# Side-chain edits to a nanobody modelled against an Aquicella DUF4286 protein

A surface that mixes opposite charges with exposed hydrocarbon poses a problem of placement: a binder has to cover the nonpolar parts while finding partners for the polar groups it takes away from water. The site considered here, on a DUF4286 domain-containing protein from Aquicella, is such a surface, spanning helix and strand. The binder is a nanobody (VHH). All structures and effects come from computational prediction, and none is confirmed by experiment.

Target sequence: MVIYEVNLSINNDIFQEYYEWLLPHIQQMLLFNGFIKSEIGMVENNEDDNQNHLRVSYTVDSYDNLQHYFDHHASEMRAEAINRFGDKINVTRRIILEPLTLCA

Starting nanobody: QVQLQESGGGLEQPGGSLRLSCATSGVTVSPKAMGWYRQAPGKQRELVATFEGRDIEHYADFVEGRFTISRDNAKNTVYLQMNGLRPEDTAVYYCHAVLLNRRTGEEQDYWGQGTQVTVSS

Predicted structure:
């Protein structure tokens, strides 16, 4: 099991439009093989940068299924955001290996 | 320092051909993605063609088999061969890559400065 983490910095003037686009986009992502769930959160912003920050994570059942997403779908999904929002969004990405959830 | 440098743009007539090149420097690992977007005046930037990982190619529908992406791994260079050019292909063509930023440990998008392609009407 792995987590695909997407960190988003979004200009405030388009944040509402972006967020409304993002939720259906995440639901499309969850249809890919091995994608189990997504968690979305606002990141606390202590800088005066005129941006909102979101963290979107995807829990994927295997690295192989995440790699299949990269091989077959990622370019189209990235293009969808770039085509619509251009340079008003900055995106960074990481893969978290061997995630462990502990519950109280 | 990562740099993407495009070349090969210019003026062509309809039906003509151009070959774009994008050289990368400051990169020590293979890109997650590398390819081409374009932007015409007053329009949104749009995907043209890209490599995902090492060997998987994706093309936008409007390419209709006219363009071919290729690369020379020894030179860290990606090419776009554009044949059958049409006036609607007139745009600035940007090299795009998804690369590891070693300072942050995260993968992010990098862009070249763009090269103008103009197809006369």

Residues are numbered sequentially along each chain, without an antibody numbering scheme. In the starting model, the binder's framework and CDR2 loop face the target's helical surface, while its CDR3 loop reaches the strands. Each step edits the parent sequence, meaning the most favorable binder up to that point, and is compared with it.

## Step 1: valine 98 to alanine

The valine 98 to alanine variant is predicted to bind the target less well. In CDR3, Val98 rests against target Arg78, which the shorter alanine only grazes. Binder Glu106 also loses its hydrogen bond to target Asn7. New contacts, including a salt bridge from binder Glu107 to Arg78, apparently do not compensate in this background. The edit is dropped.

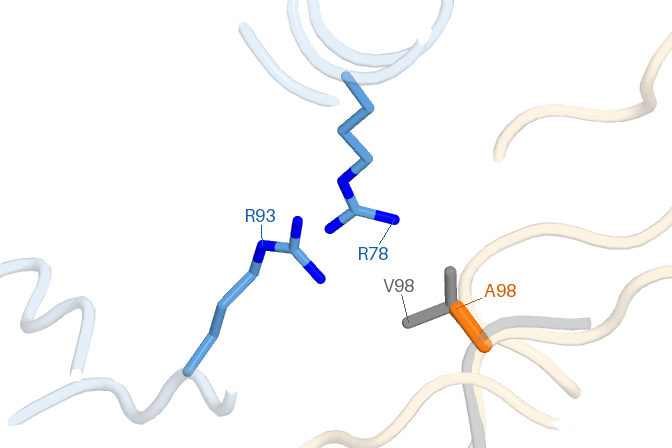
Valine 98 to alanine near target Arg78 and Arg93, with the old side chain gray, the new one orange and target residues blue. Here and below, any dashes link polar atoms that lie close in one sampled model; the discussion ignores those that don't recur across predictions.

## Step 2: glutamate 106 to aspartate

The binder is changed by glutamate 106 to aspartate, with no net effect on predicted binding. In CDR3, Glu106 hydrogen-bonds to target Asn7 and Thr92 and forms a salt bridge with Arg94, but lies near the like-charged Glu5. Aspartate retains the salt bridge and touches Thr92, shedding both the hydrogen bonds and the repulsion. These changes may cancel, and the parent sequence stands.

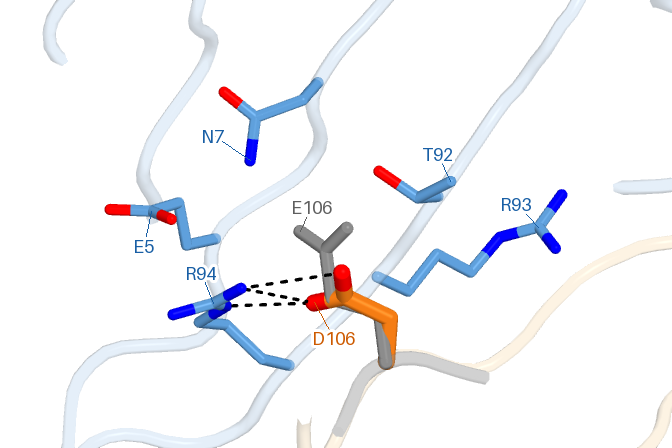
Glutamate 106 to aspartate, with target Glu5, Asn7, Thr92, Arg93 and Arg94.

## Step 3: aspartate 109 to valine

Within the binder, the aspartate 109 to valine change sharply decreases predicted affinity. Asp109 of CDR3 forms a salt bridge with target Arg93, which a nonpolar valine cannot do. The variant has no reliable modelled placement, so the importance of this charge pair is an inference. Aspartate stays.

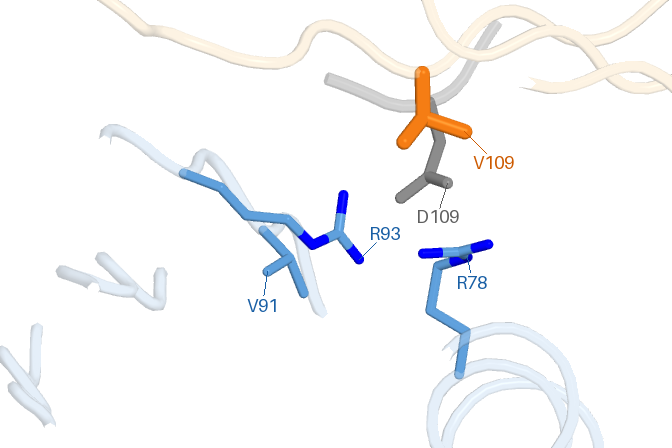
Aspartate 109 to valine, superimposed on the parent's pose, with target Arg78, Val91 and Arg93.

## Step 4: histidine 58 to glutamine and aspartate 109 to glutamine

The variant combining histidine 58 to glutamine with aspartate 109 to glutamine is expected to bind far more weakly. His58 of CDR2 lies against target His72 and hydrogen-bonds to Ser75 and the Asp71 backbone. Glutamine is polar, but supplies neither the ring at 58 nor the charge at 109 that pairs with target Arg93. The complex is too uncertain to interpret, and neither edit can be blamed alone. Both are discarded.

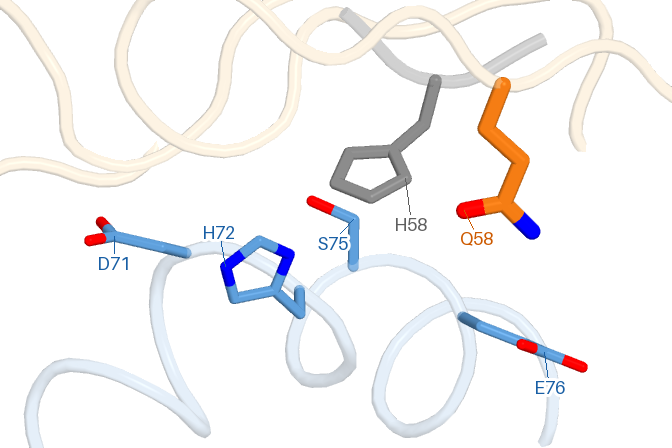
Histidine 58 to glutamine, with target Asp71, His72, Ser75 and Glu76.

## Step 5: glutamate 52 to isoleucine

After the glutamate 52 to isoleucine edit, a large impairment of binding is predicted. Glu52 of CDR2 contacts target Phe70 and Asp71 and forms a salt bridge with Arg78. No dependable arrangement emerges for the variant. A branched hydrocarbon plausibly suits this largely polar neighborhood poorly, despite the nearby phenylalanine. The parent sequence is unchanged.

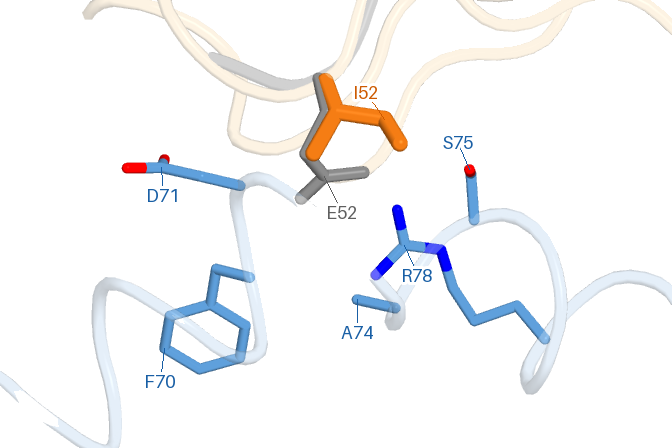
Glutamate 52 to isoleucine, superimposed on the parent's pose, with target Phe70, Asp71, Ala74, Ser75 and Arg78.

## Step 6: glutamine 108 to asparagine

The glutamine 108 to asparagine change leaves computed affinity about where it was. Gln108 in CDR3 only brushes target Val91, Thr92 and Arg93. The shorter amide hydrogen-bonds to Thr92, but binder Glu106 loses its bonds to Thr92 and Asn7, along with its proximity to Glu5. This looks like an even exchange, and the edit is not retained.

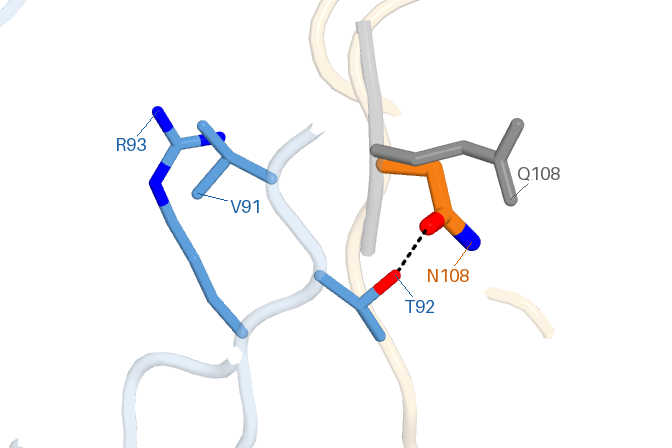
Glutamine 108 to asparagine, with target Val91, Thr92 and Arg93.

## Step 7: arginine 102 to leucine

The arginine 102 to leucine variant is predicted to bind the target better. Neither side chain at this CDR3 position makes a persistent contact with the target, so the contacts do not explain the gain. Removing a positive charge from a loop that faces several target arginines could help, but that is conjecture. Leu102 enters the parent sequence.

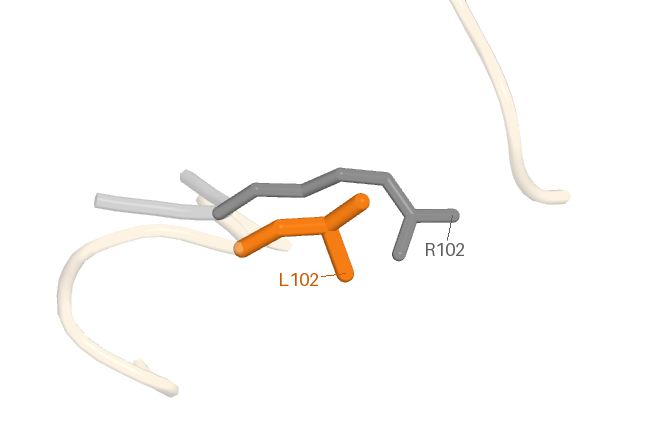
Arginine 102 to leucine, with no target residue near enough to be drawn.

## Step 8: glutamate 52 to asparagine

The binder is changed by glutamate 52 to asparagine, and predicted binding is enhanced. Glu52 gives up its contact with target Phe70 and its salt bridge with Arg78, and Asn52 hydrogen-bonds to Asp71 instead. Nearby, binder Arg54 now lies against target Gln67 and forms a salt bridge with Asp71.

A neutral amide can donate a hydrogen bond to Asp71, whereas a carboxylate would repel it. Together with the isoleucine result, this suggests that position 52 benefits from polarity without needing a charge. Asn52 is carried forward.

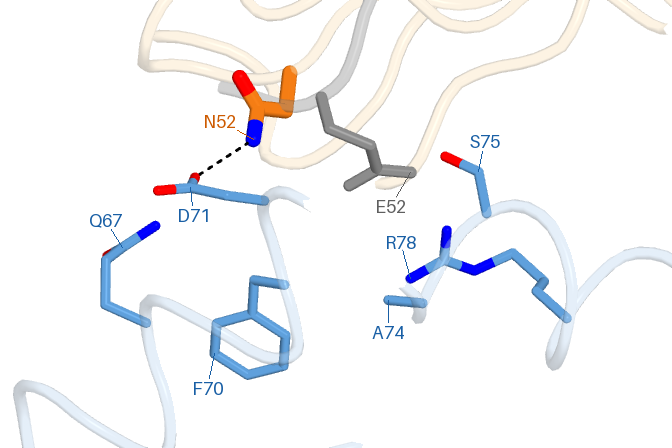
Glutamate 52 to asparagine, with target Gln67, Phe70, Asp71, Ala74, Ser75 and Arg78.

## Step 9: asparagine 52 to methionine and glutamate 107 to tryptophan

Together, asparagine 52 to methionine and glutamate 107 to tryptophan greatly decrease expected affinity. Methionine cannot replace the hydrogen bond from Asn52 to target Asp71. Glu107 in CDR3 makes a backbone-to-backbone hydrogen bond with target Arg93, which a bulky indole might disturb. The variant's position on the target is unresolved, and the two effects cannot be separated. Neither edit is kept.

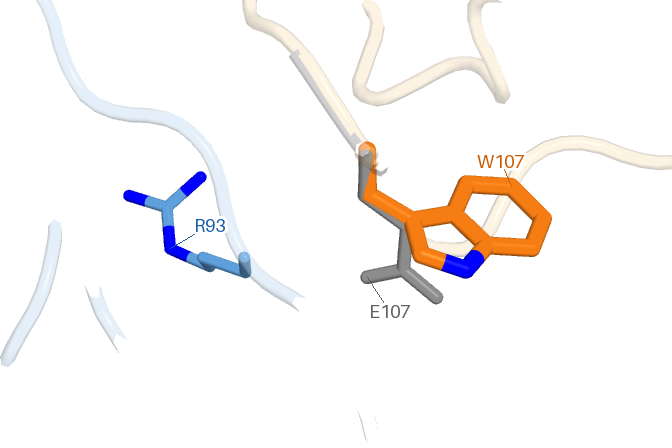
Glutamate 107 to tryptophan, superimposed on the parent's pose, with target Arg93.

## Step 10: histidine 58 to aspartate and threonine 104 to tryptophan

The variant with histidine 58 to aspartate and threonine 104 to tryptophan is predicted to bind much worse. In the parent sequence, His58 rests on target Ser75, and Thr104 of CDR3 skims target Arg94. Aspartate brings negative charge toward a helix bearing Asp71 and Glu76, while tryptophan adds considerable bulk to the loop. Either could be responsible, and no trustworthy complex is available to distinguish them. Both are dropped.

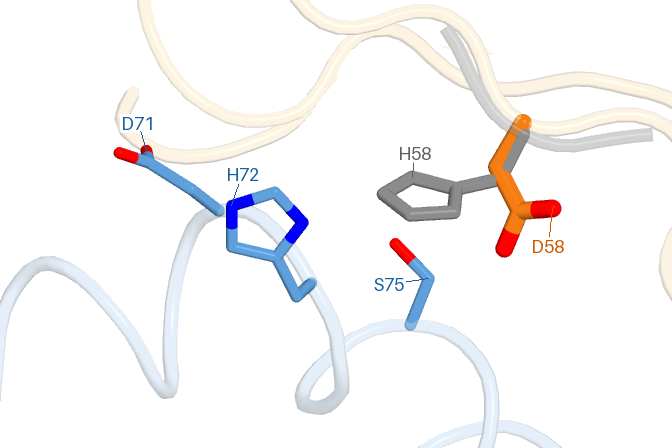
Histidine 58 to aspartate, with target Asp71, His72 and Ser75.

## Step 11: glutamate 57 to lysine

Editing glutamate 57 to lysine impairs predicted binding. This CDR2 position has no lasting contact with the target before or after the charge reversal, so the interface offers no direct explanation. An indirect effect on loop shape or overall charge is possible. Glu57 remains.

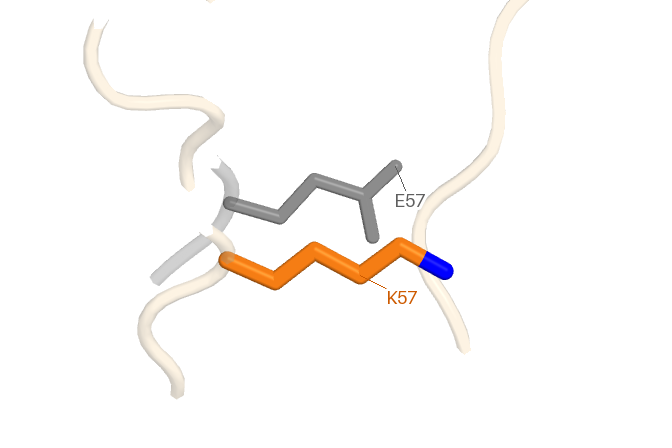
Glutamate 57 to lysine, with no target residue within drawing range.

## Step 12: arginine 54 to valine

Within the binder, the arginine 54 to valine change greatly lowers modelled affinity. Arg54 in CDR2 reaches target Gln67 and forms a salt bridge with Asp71, whereas the short, uncharged valine engages neither. Binder Asn52 also switches its hydrogen bond from Asp71 to Ser75, and binder Gln44 gains one to the backbone of target Arg84. These new bonds appear to be poor substitutes for the network around Asp71, and the edit is rejected.

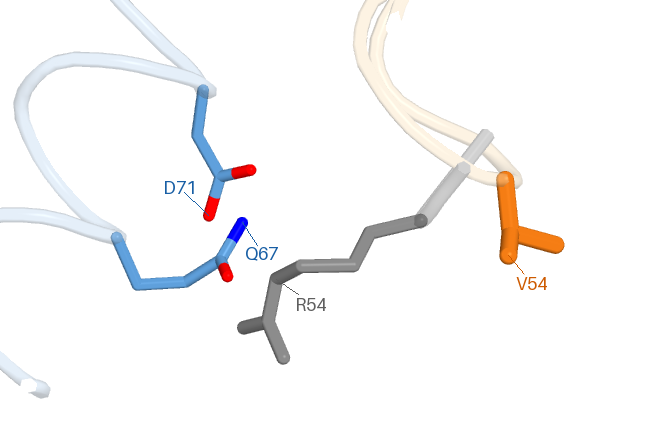
Arginine 54 to valine, with target Gln67 and Asp71.

## Step 13: histidine 58 to lysine

The histidine 58 to lysine variant is expected to bind far less well. Lysine contacts target His72 and hydrogen-bonds to its backbone, but abandons Ser75, which binder Leu47 also ceases to touch. The compact histidine ring may fit this part of the helix better than a long, flexible cation. That reading agrees with steps 4 and 10, although only this step isolates the position. His58 stays.

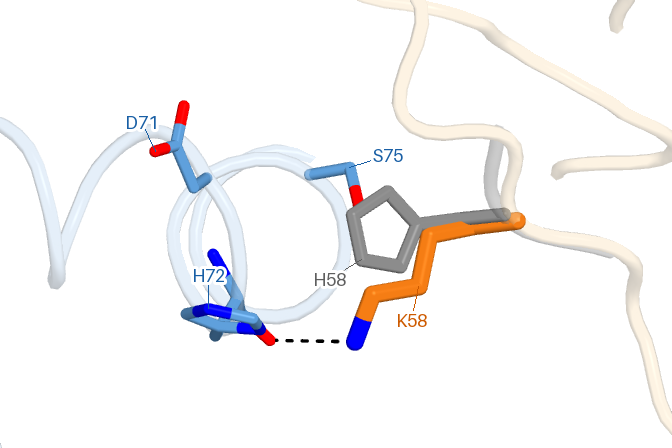
Histidine 58 to lysine, with target Asp71, His72 and Ser75.

## Step 14: glutamate 106 to asparagine

The binder is changed by glutamate 106 to asparagine, and little net effect on binding is expected. Asparagine keeps only the contact with target Thr92. The salt bridge with Arg94 and the hydrogen bonds to Asn7 and Thr92 disappear, as does the repulsion from Glu5. A negative charge thus seems dispensable here, perhaps because it sits between target residues of opposite sign. The parent sequence stands.

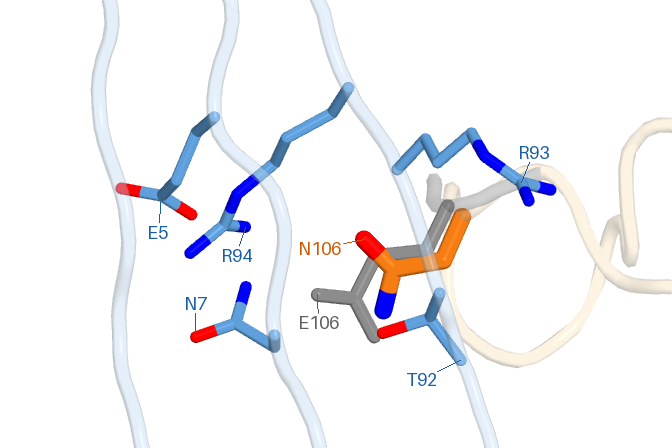
Glutamate 106 to asparagine, with target Glu5, Asn7, Thr92, Arg93 and Arg94.

## Step 15: glycine 105 to alanine

The glycine 105 to alanine change does not appreciably alter predicted affinity. Gly105 in CDR3 lightly touches target Arg93 and Arg94, and alanine grazes only Arg94. Elsewhere, binder Arg54 fits less closely against target Asp71 but keeps its salt bridge. The loop appears to accommodate a methyl group without benefit, and the edit is not adopted.

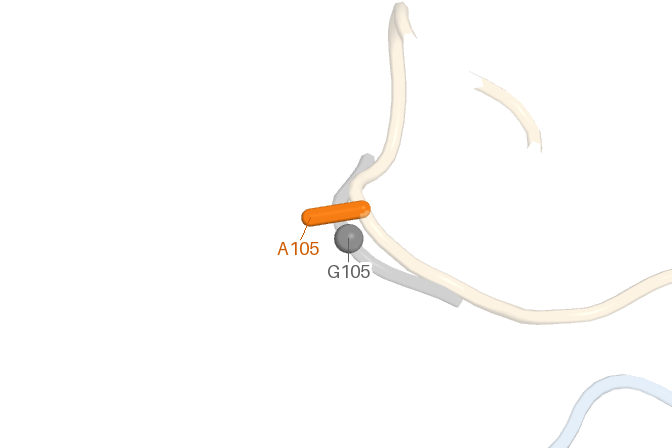
Glycine 105 to alanine, with no target residue close enough to appear.

## Step 16: valine 98 to alanine and glutamate 106 to isoleucine

The variant joining valine 98 to alanine with glutamate 106 to isoleucine is predicted to bind better. Ala98 makes only glancing contact with target Arg78 and Arg93. Ile106 lies against target Thr92, without the polar bonds of glutamate or its repulsion from Glu5. Binder Glu107 gains a salt bridge with Arg93, while binder Leu47 loses contact with target Ser75.

Alanine alone is unfavorable in step 1, but the parent sequence has since changed and isoleucine is never tested alone, so neither edit can take the credit. They may jointly let CDR3 settle differently against the strand. Both are carried forward.

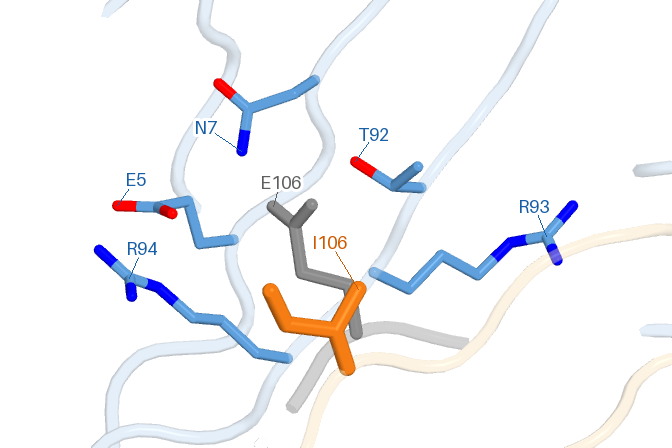
Glutamate 106 to isoleucine, with target Glu5, Asn7, Thr92, Arg93 and Arg94.

## Step 17: glutamate 107 to arginine

With the glutamate 107 to arginine edit, predicted binding is severely impaired. Glu107 now forms salt bridges with target Arg78 and Arg93, in addition to its backbone hydrogen bond with Arg93. Arginine would put a positive charge between these cations. Repulsion is the likely cause, although the variant's placement is too uncertain to show it. Glu107 is retained.

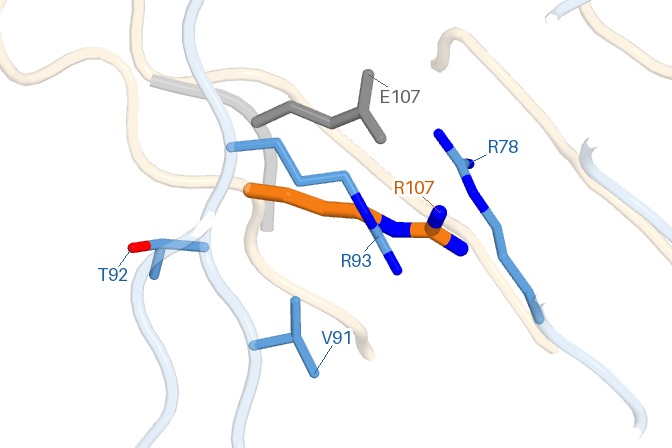
Glutamate 107 to arginine, superimposed on the parent's pose, with target Arg78, Val91, Thr92 and Arg93.

## The resulting binder and the preferences of the site

The best design overall is that of step 16, carrying Asn52, Ala98, Leu102 and Ile106. It is predicted to bind far better than the starting nanobody, and its interface is modelled with confidence.

Final nanobody: QVQLQESGGGLEQPGGSLRLSCATSGVTVSPKAMGWYRQAPGKQRELVATFNGRDIEHYADFVEGRFTISRDNAKNTVYLQMNGLRPEDTAVYYCHAALLNLRTGIEQDYWGQGTQVTVSS

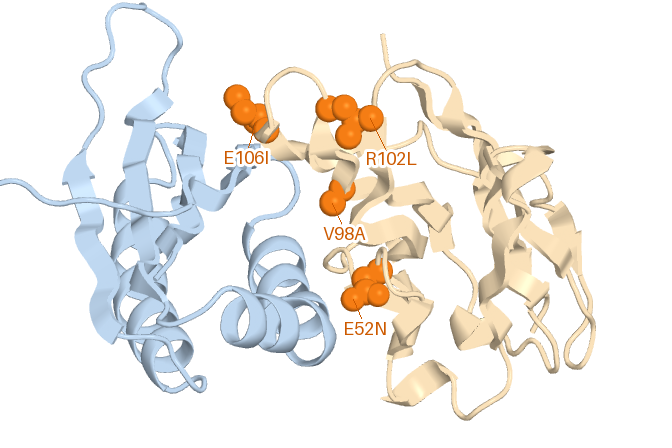
The final complex, with the target pale blue, the binder pale orange and side chains that differ from the start as orange spheres.

The predictions favor a binder that matches charge locally. On the helical side, target Asp71 is best served by a small neutral hydrogen-bond donor at binder position 52 and a long cation at 54, with histidine at 58 against target Ser75 and Glu76. Target Arg78 and Arg93 call for acidic partners: Glu107 pairs with both and bonds to the Arg93 backbone, while Asp109 pairs with Arg93. Binder Tyr37, Arg45, Leu47 and Trp111 cover the nonpolar patch at target Ala79 and Ile82, although no edit tests them.

Position 106, beside target Thr92, appears to need no charge and accepts isoleucine alongside Ala98. Positions 105 and 108 tolerate conservative edits, and leucine is preferred to arginine at 102 for reasons the contacts leave open. The predictions argue against branched hydrocarbons at 52, 54 or 109, lysine at 57 or 58, and a positive charge at 107.